Nanobody changes against an HD domain-containing protein from Micrococcaceae

The binder, a nanobody, covers a mostly helical surface of this Micrococcaceae HD domain-containing protein, where a charged patch lies alongside a stretch of small, largely nonpolar side chains. All structures and binding outcomes described here are computed, and none is measured.

Target sequence: MGDALADFDEDIQIAGYLHDIAEDTPITRQALLEMGVSERAVDIIERVTRRFHDDPDDYDAGIRFVAEDHDATLVKIADNAHNSLPERVKALAEKWPDKPPVTRYADARPVLYTAVPREEVRMILERINPYLIPELDEIVPE

Starting binder sequence: QVQLVESGGGLVQVGGSLRLSCVVSGSINKYAIYGWYRQAPGKRREMVADISGNGRAYYAGSVKGRFTISRDNAKKTSYLQMNNVKPEDTGVYYCRLLNGGAYWGQGTQVTVSS

Predicted starting complex, target first:
């Protein structure tokens, strides 16, 4: 996931690498700062990570909160694209066959793709999930 | 470049109605997303509603059923119809446009009085 962000500045790349850990563990802002993570990178991590949100259960509100910040949007696009890979979609559908999360990822893409320059979205998708490029072209045509 | 100008703010009594407008100047794509946000004193700015290029609207739970967002693509304008307003609706209302980036207006004050 962080490699998908390789063409962007260091704080974006670090946030991409650490997003999964921040989502999956109880790591704190203070712990991240003590590890030497910059304040900007920590701000991005907190914005993209649902457990730091005012209402973590409102996914749609969280996406709009992310979309207020260019750098956080790029990280979330990479995360969304990774979770939309065919093997990830299949694994999640097997785990939650009645309510697979793929629908919420698809619903987020119009907001995320519109919130940053189209060419930056394309750069991320080319690296991590080219299957989404036709959808990018449909949502934000040239 | 893209500029957003809000209007229609002011004083409104509890239970009353108010309509906000946001006019966009400059080049705008048909896929652009209009949004309205608000900020009460001492609080974070919060999302109120947005409306996509195809006309689908999304509302924050606190305003659902009371507020309606709409857009007029020919006039490059978004509207927020605020009905049955409550004291907690008091704040500065900002227009936001997603159009290959995020663009913000300067805000318009709405004050709900009893």
């Amino acid at each position: 996931m962080g490699d998908a962000l390789a063409d962007f500045d260091e704080d974006i790349q670090i946030a991409g690498y650490l997003h999964d850990i921040a989502e999956d563990t109880p790591i704190t802002r203070q712990a991240l700062l003590e590890m030497g993570v910059s304040e900007r990178a920590v701000d991005i991590i907190e914005r993209v990570t649902r457990r730091f949100h005012d209402d973590p259960d409102d996914y749609d509100a969280g996406i709009r909160f992310v979309a207020e910040d260019h750098d956080a949007t790029l990280v979330k696009i990479a995360d969304n694209a990774h979770n939309s890979l065919p093997e990830r979609v299949k694994a999640l559908a097997e785990k939650w066959p009645d309510k697979p999360p793929v629908t919420r990822y698809a619903d987020a893409r119009p907001v995320l793709y519109t919130a940053v320059p189209r060419e930056e979205v394309r750069m991320i998708l080319e690296r991590i999930n080219p299957y989404l490029i036709p959808e990018l072209d449909e949502i934000v045509p040239e | 470049q893209v500029q957003l100008v809000e209007s229609g703010g002011g004083l409104v009594q509890v239970g009353g109605s108010l309509r906000l407008s946001c006019v966009v100047s400059g080049s705008i794509n048909k896929y652009a997303i209009y949004g309205w946000y608000r900020q009460a004193p001492g609080k974070r700015r919060e999302m109120v509603a947005d409306i996509s290029g195809n006309g689908r609207a999304y509302y924050a739970g606190s305003v659902k059923g009371r507020f309606t967002i709409s857009r007029d693509n020919a006039k490059k304008t978004s509207y927020l119809q605020m009905n049955n307003v409550k004291p907690e609706d008091t704040g500065v209302y900002y227009c936001r446009l997603l159009n290959g980036g995020a663009y913000w207006g300067q805000g318009t004050q709405v004050t709900v009085s009893s």

Residues are numbered sequentially along each chain, not by an antibody scheme. At the start, binder CDR1 rests Tyr31 on target Thr114, Val140 and Pro141, and Ile33 on target Val111 and Thr114. In CDR2, Asp50 forms a salt bridge with target Arg64, while Tyr58 hydrogen-bonds to target Asp58 and lies against Asp60 and Arg64. In CDR3, Leu98 covers target Thr114 and Ala115, and the backbones of Gly100 and Gly101 hydrogen-bond to that of Thr114. Framework residues Tyr37, Arg44 and Met47 meet target Glu68, Asp54 and Arg64, respectively. Each mutant is made from the running best, initially this design, and every change is in the binder.

1. Following Asp50Gln + Gly100Val, predicted binding to the target is greatly reduced. The mutant cannot be placed on the target reliably, so any explanation is inference. Glutamine lacks the charge that pairs Asp50 with target Arg64, and branched valine may restrict the CDR3 backbone where it meets target Thr114. Either could be responsible, and neither is kept.

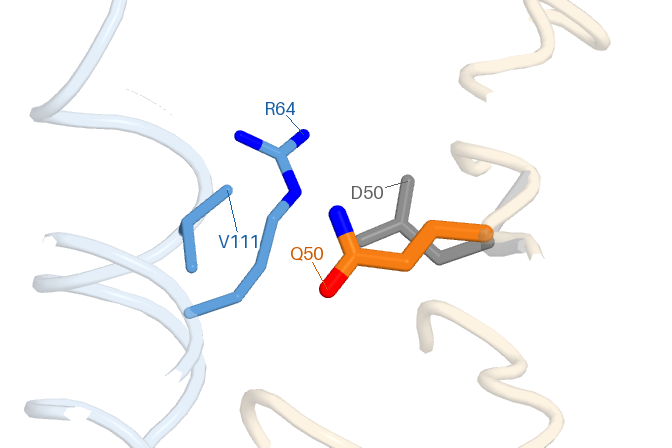
Asp50Gln laid onto the earlier design's pose, with the old side chain in gray, the new one in orange, and target Arg64 and Val111 in blue. Throughout, dashed lines are the polar contacts of just the one model drawn; the description keeps to bonds found in a majority of the models.

2. Annotation for Leu98Arg + Gly100Asn: predicted to be strongly affinity-reducing. Again no dependable pose emerges. Arginine puts a long, charged side chain where leucine covers target Thr114 and Ala115, plausibly a poor match for those small, uncharged residues. Its effect cannot be separated here from that of replacing Gly100. The starting design stays.

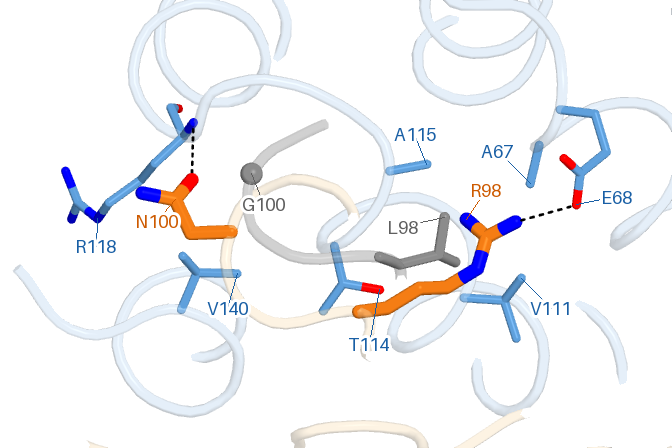
Leu98Arg + Gly100Asn, with target residues including Val111, Thr114, Ala115 and Arg118.

3. One would expect the Leu98Gln + Gly101Leu mutant, compared with the running best, to bind far more weakly. Gln98 hydrogen-bonds to target Thr114 but no longer covers Ala115, and Leu101 loses the glycine's backbone bond without finding a lasting contact. The binder shifts: its Tyr31 leaves its former partners for target Glu138, and its Arg56 pairs with target Asp60. These gains apparently fail to offset the disruption of CDR3, and both changes are dropped.

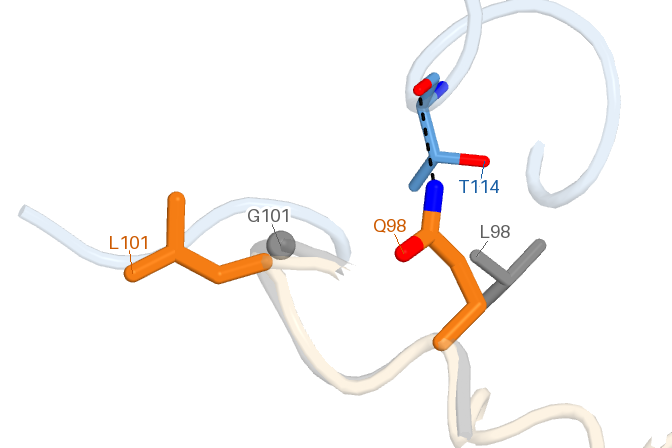
Leu98Gln + Gly101Leu near target Thr114, with the old binder laid onto the new pose.

4. After Asn99Tyr + Ala102Pro, the binder shows a predicted gain in affinity over the running best. Asn99 only grazes target Thr114, whereas Tyr99 bonds to it backbone to backbone. Pro102, like the alanine, has little contact with the target. The pose shifts, so that binder Asn29 hydrogen-bonds to the backbone of target Ile139, and binder Tyr31 trades target Thr114, Val140 and Pro141 for Pro110 and Glu138. Proline's rigidity and tyrosine's bulk may favor a better-fitting loop, though neither is tested alone. Both are carried forward.

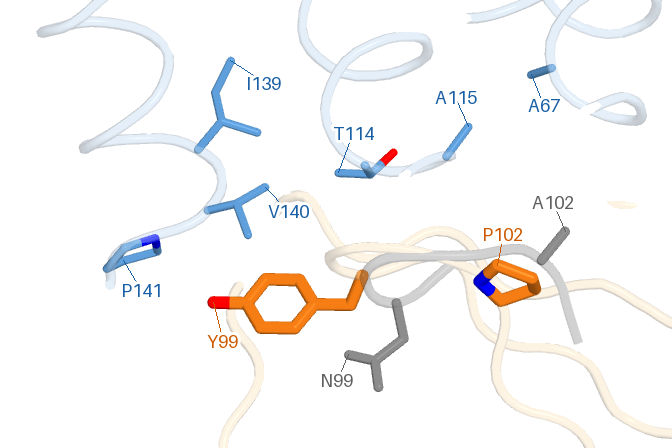
Asn99Tyr + Ala102Pro, with target residues including Thr114, Ala115 and Val140.

5. Modelled binding after Tyr31Val + Ser52Val is worse than that of the running best. Tyr31 lies against target Pro110, Glu138 and Ile139 and hydrogen-bonds to Glu138, while the smaller valine offers only nonpolar contact with Ile139 and Pro141. Binder position 52 stays marginal. Binder Asn29 and Gly101 also lose their bonds to the backbones of target Ile139 and Val116. New contacts elsewhere, including a salt bridge from binder Arg56 to target Asp107, seem not to compensate, and the mutant is set aside.

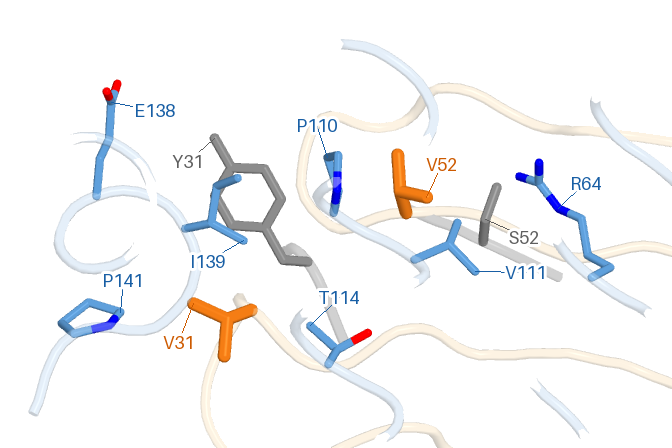
Tyr31Val + Ser52Val, with target residues including Arg64, Pro110, Glu138 and Ile139.

6. Following Asn29Asp + Tyr99Glu, computed binding is sharply reduced. The bonds to the backbones of target Ile139 and Thr114 disappear, and the binder adopts a different pose, in which the new residues merely brush target Arg51 and Phe52. Added negative charge may be unwelcome near the target's acidic C-terminal stretch. The running best is unchanged.

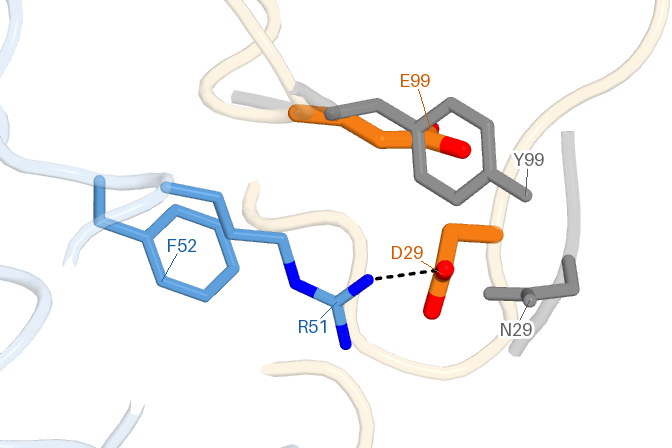
Asn29Asp + Tyr99Glu near target Arg51 and Phe52, with the old binder laid onto the new pose.

7. Annotation for Tyr31Arg + Asp50Ser: strongly affinity-reducing in the prediction. There is no trustworthy pose to inspect. The pair removes both the aromatic ring beside target Pro110 and Ile139 and the charge opposite target Arg64, so it probably weakens separate parts of the interface at once. Neither change is kept.

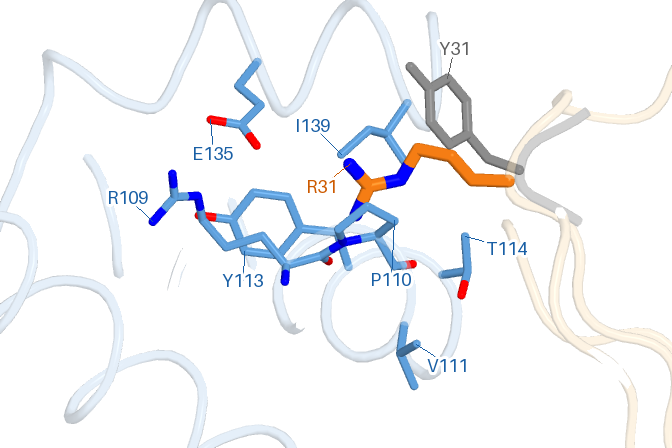
Tyr31Arg laid onto the earlier design's pose, with target residues including Pro110, Thr114 and Ile139.

8. One would expect the Tyr99Ser + Gly101Ser mutant to bind much more weakly than the running best. Both positions lose their backbone bonds to target Thr114, and position 101 also loses its bond to target Val116. As the pose shifts, binder Asn29 releases target Ile139, and binder Tyr31 leaves target Pro110 and Glu138. Serine has the same backbone bonding groups, so the likely problem is loop shape, which may depend on glycine's flexibility or tyrosine's bulk. The mutant is discarded.

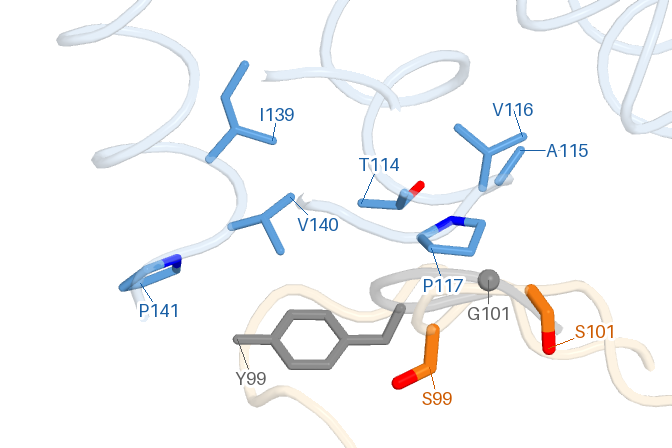
Tyr99Ser + Gly101Ser, with target residues including Thr114, Ala115 and Val116.

9. Predicted binding after Ile51Thr is about on par with that of the running best. Both side chains make only glancing contact with target Arg64, so the added polarity probably has little to act on at the interface. Binder Ile51 stays.

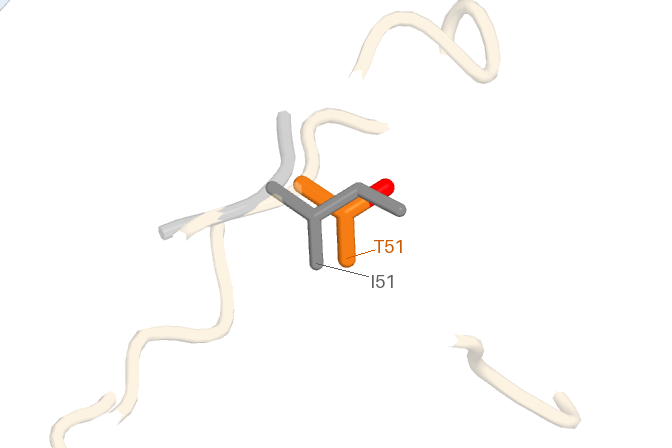
Ile51Thr, with no target residue close enough to be drawn.

10. After Asn29Thr + Pro102Glu, the binder shows a computed loss in affinity relative to the running best. Thr29 keeps the bond to the backbone of target Ile139 and adds contact with Pro141, while Glu102 has no stable partner. Binder Leu98 comes away from target Thr114, although binder Tyr99 gains target Val140 and binder Tyr58 bonds to the backbone of target Asp60. These contacts do not clearly explain the loss; removing proline's constraint on the loop is one possibility. Both changes are dropped.

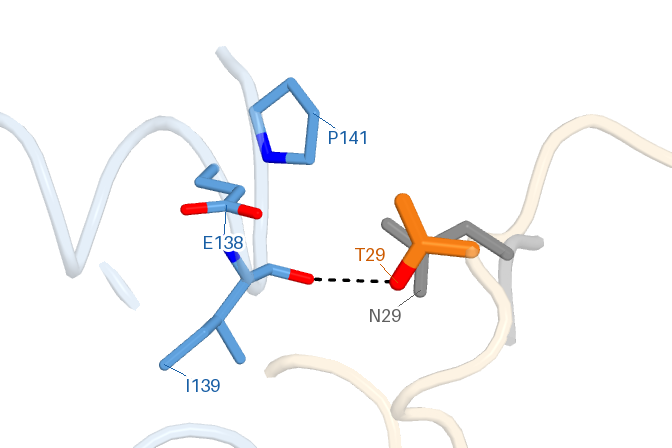
Asn29Thr, with target Glu138, Ile139 and Pro141.

11. Following Ile33Val, predicted binding is enhanced. Valine is a methylene group smaller and sits against target Val111 just as isoleucine does, so the contacts do not account for the gain. This mutant becomes the running best.

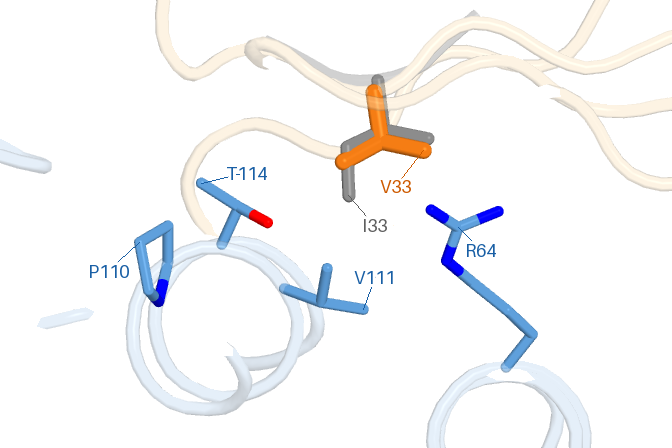
Ile33Val, with target Arg64, Pro110, Val111 and Thr114.

12. Annotation for Asp50Gln + Arg56Glu: expected to be strongly affinity-reducing. Gln50 gives up the salt bridge to target Arg64. Glu56 loses the arginine's salt bridge to target Asp60 and its backbone bond to Arg64, and its reversed charge is probably repelled by target Asp58 and Asp60. The pose shifts, separating binder Val33, Ser52 and Tyr58 from target Val111, Arg64 and Asp60, respectively. Charge matching appears important here, although the share of each change is unknown. Neither is kept.

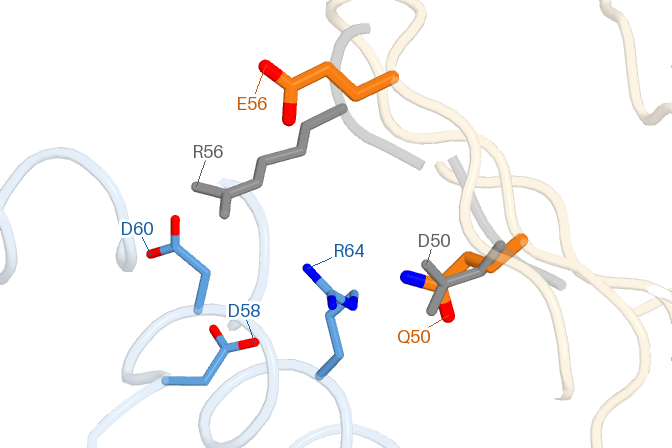
Asp50Gln + Arg56Glu, with target Asp58, Asp60 and Arg64.

13. One would expect the Tyr58Leu + Gly100Asn mutant to bind more tightly than the running best. Leu58 gives up tyrosine's hydrogen bond to target Asp58 and its contact with Asp60, but still lies against target Ala61 and Arg64. Asn100 retains the backbone bond to target Thr114, adds a hydrogen bond to the backbone of Arg118, and touches Val140. Binder Tyr99 also reaches Val140, and binder Tyr37 hydrogen-bonds to target Glu68. The wider CDR3 contact may explain the gain, but neither change is isolated. Asn100 being acceptable here points to Leu98Arg as the likelier problem in mutant 2, although the backgrounds differ. Leu58 and Asn100 are carried forward.

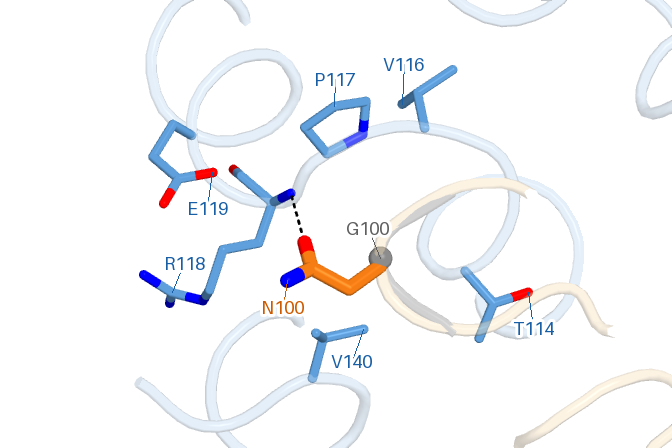
Gly100Asn, with target residues including Thr114, Arg118 and Val140.

14. After Asn29Phe, the binder shows a predicted loss in affinity relative to the running best. The ring rests on target Pro141 but cannot replace asparagine's hydrogen bond to the backbone of Ile139, and binder Tyr31 loses its bond to target Glu138. A small polar side chain seems better suited to this exposed backbone, and Asn29 stays.

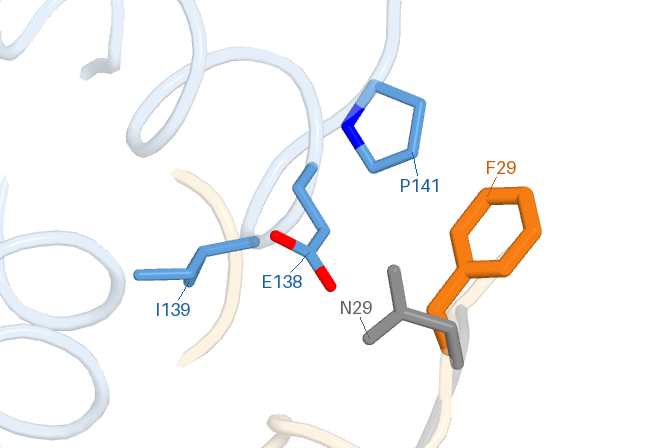
Asn29Phe, with target Glu138, Ile139 and Pro141.

15. Modelled binding after Val33Ile is roughly on par with that of the running best. Contact with target Val111 persists, while binder Tyr37 loses its bond to target Glu68. This reverses the change in mutant 11 without a clear cost, so valine's advantage may be modest or depend on the surrounding sequence. Val33 stays.

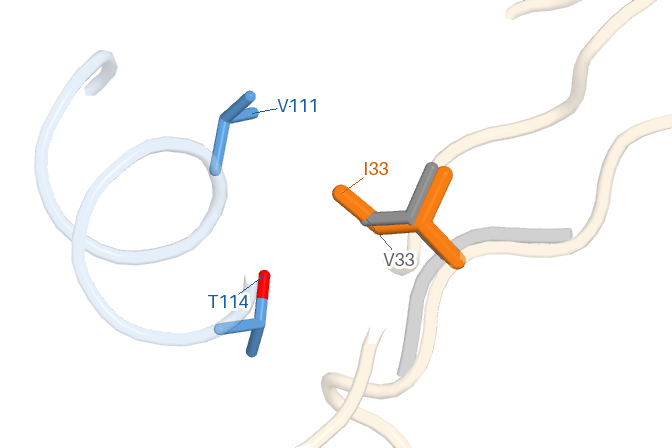
Val33Ile, with target Val111 and Thr114.

16. Following Tyr31Leu + Ser52Asn, computed binding is greatly reduced. Leu31 keeps contact with target Ile139 but loses Pro110 and Glu138, and Asn52 lies against target Arg64 without serine's hydrogen bond. Binder Arg56 loses its salt bridge to target Asp58, and binder Tyr99 leaves target Val140. As in mutant 5, an aliphatic residue seems a poor substitute for Tyr31, but both mutants also alter position 52. The pair is dropped.

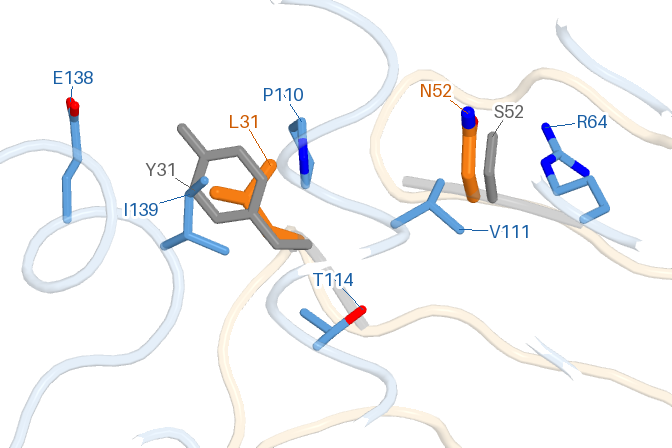
Tyr31Leu + Ser52Asn, with target residues including Arg64, Pro110, Glu138 and Ile139.

The overall best is mutant 13, which carries Ile33Val + Tyr58Leu + Asn99Tyr + Gly100Asn + Ala102Pro. It is predicted to bind far better than the starting design, and its interface is modelled with confidence.

Final binder sequence: QVQLVESGGGLVQVGGSLRLSCVVSGSINKYAVYGWYRQAPGKRREMVADISGNGRALYAGSVKGRFTISRDNAKKTSYLQMNNVKPEDTGVYYCRLLYNGPYWGQGTQVTVSS

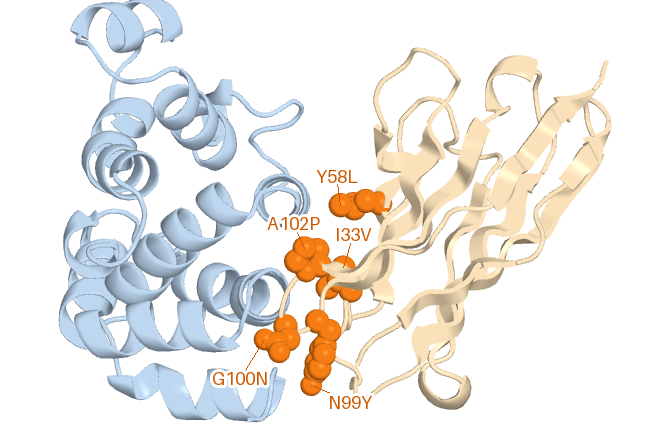
The whole final complex, with the target in pale blue, the binder in pale orange, and side chains that differ from the start as orange spheres.

Against this target, the predictions favor a CDR3 whose backbone at positions 99 to 101 can hydrogen-bond to the target backbone around Thr114 and Val116. The best loop has nonpolar Leu98 over target Thr114 and Ala115, aromatic Tyr99 against target Val140, and polar Asn100 reaching the backbone of target Arg118, followed by Gly101 and Pro102.

In CDR2 they favor complementary charges, with acidic Asp50 opposite target Arg64 and basic Arg56 opposite target Asp58 and Asp60. Binder Ser52 adds a hydrogen bond to that target arginine, and leucine suffices at binder position 58. In CDR1 they favor a small hydrogen-bonding residue at 29 for the backbone of target Ile139, tyrosine at 31 for target Pro110, Glu138 and Ile139, and valine or isoleucine at 33 for target Val111.

The predictions argue against phenylalanine at binder position 29. On the less certain evidence of paired changes, they also argue against disrupting the CDR2 charges, replacing Tyr31, Gly101 or Pro102, making position 98 polar or charged, and placing acidic residues at 29 and 99.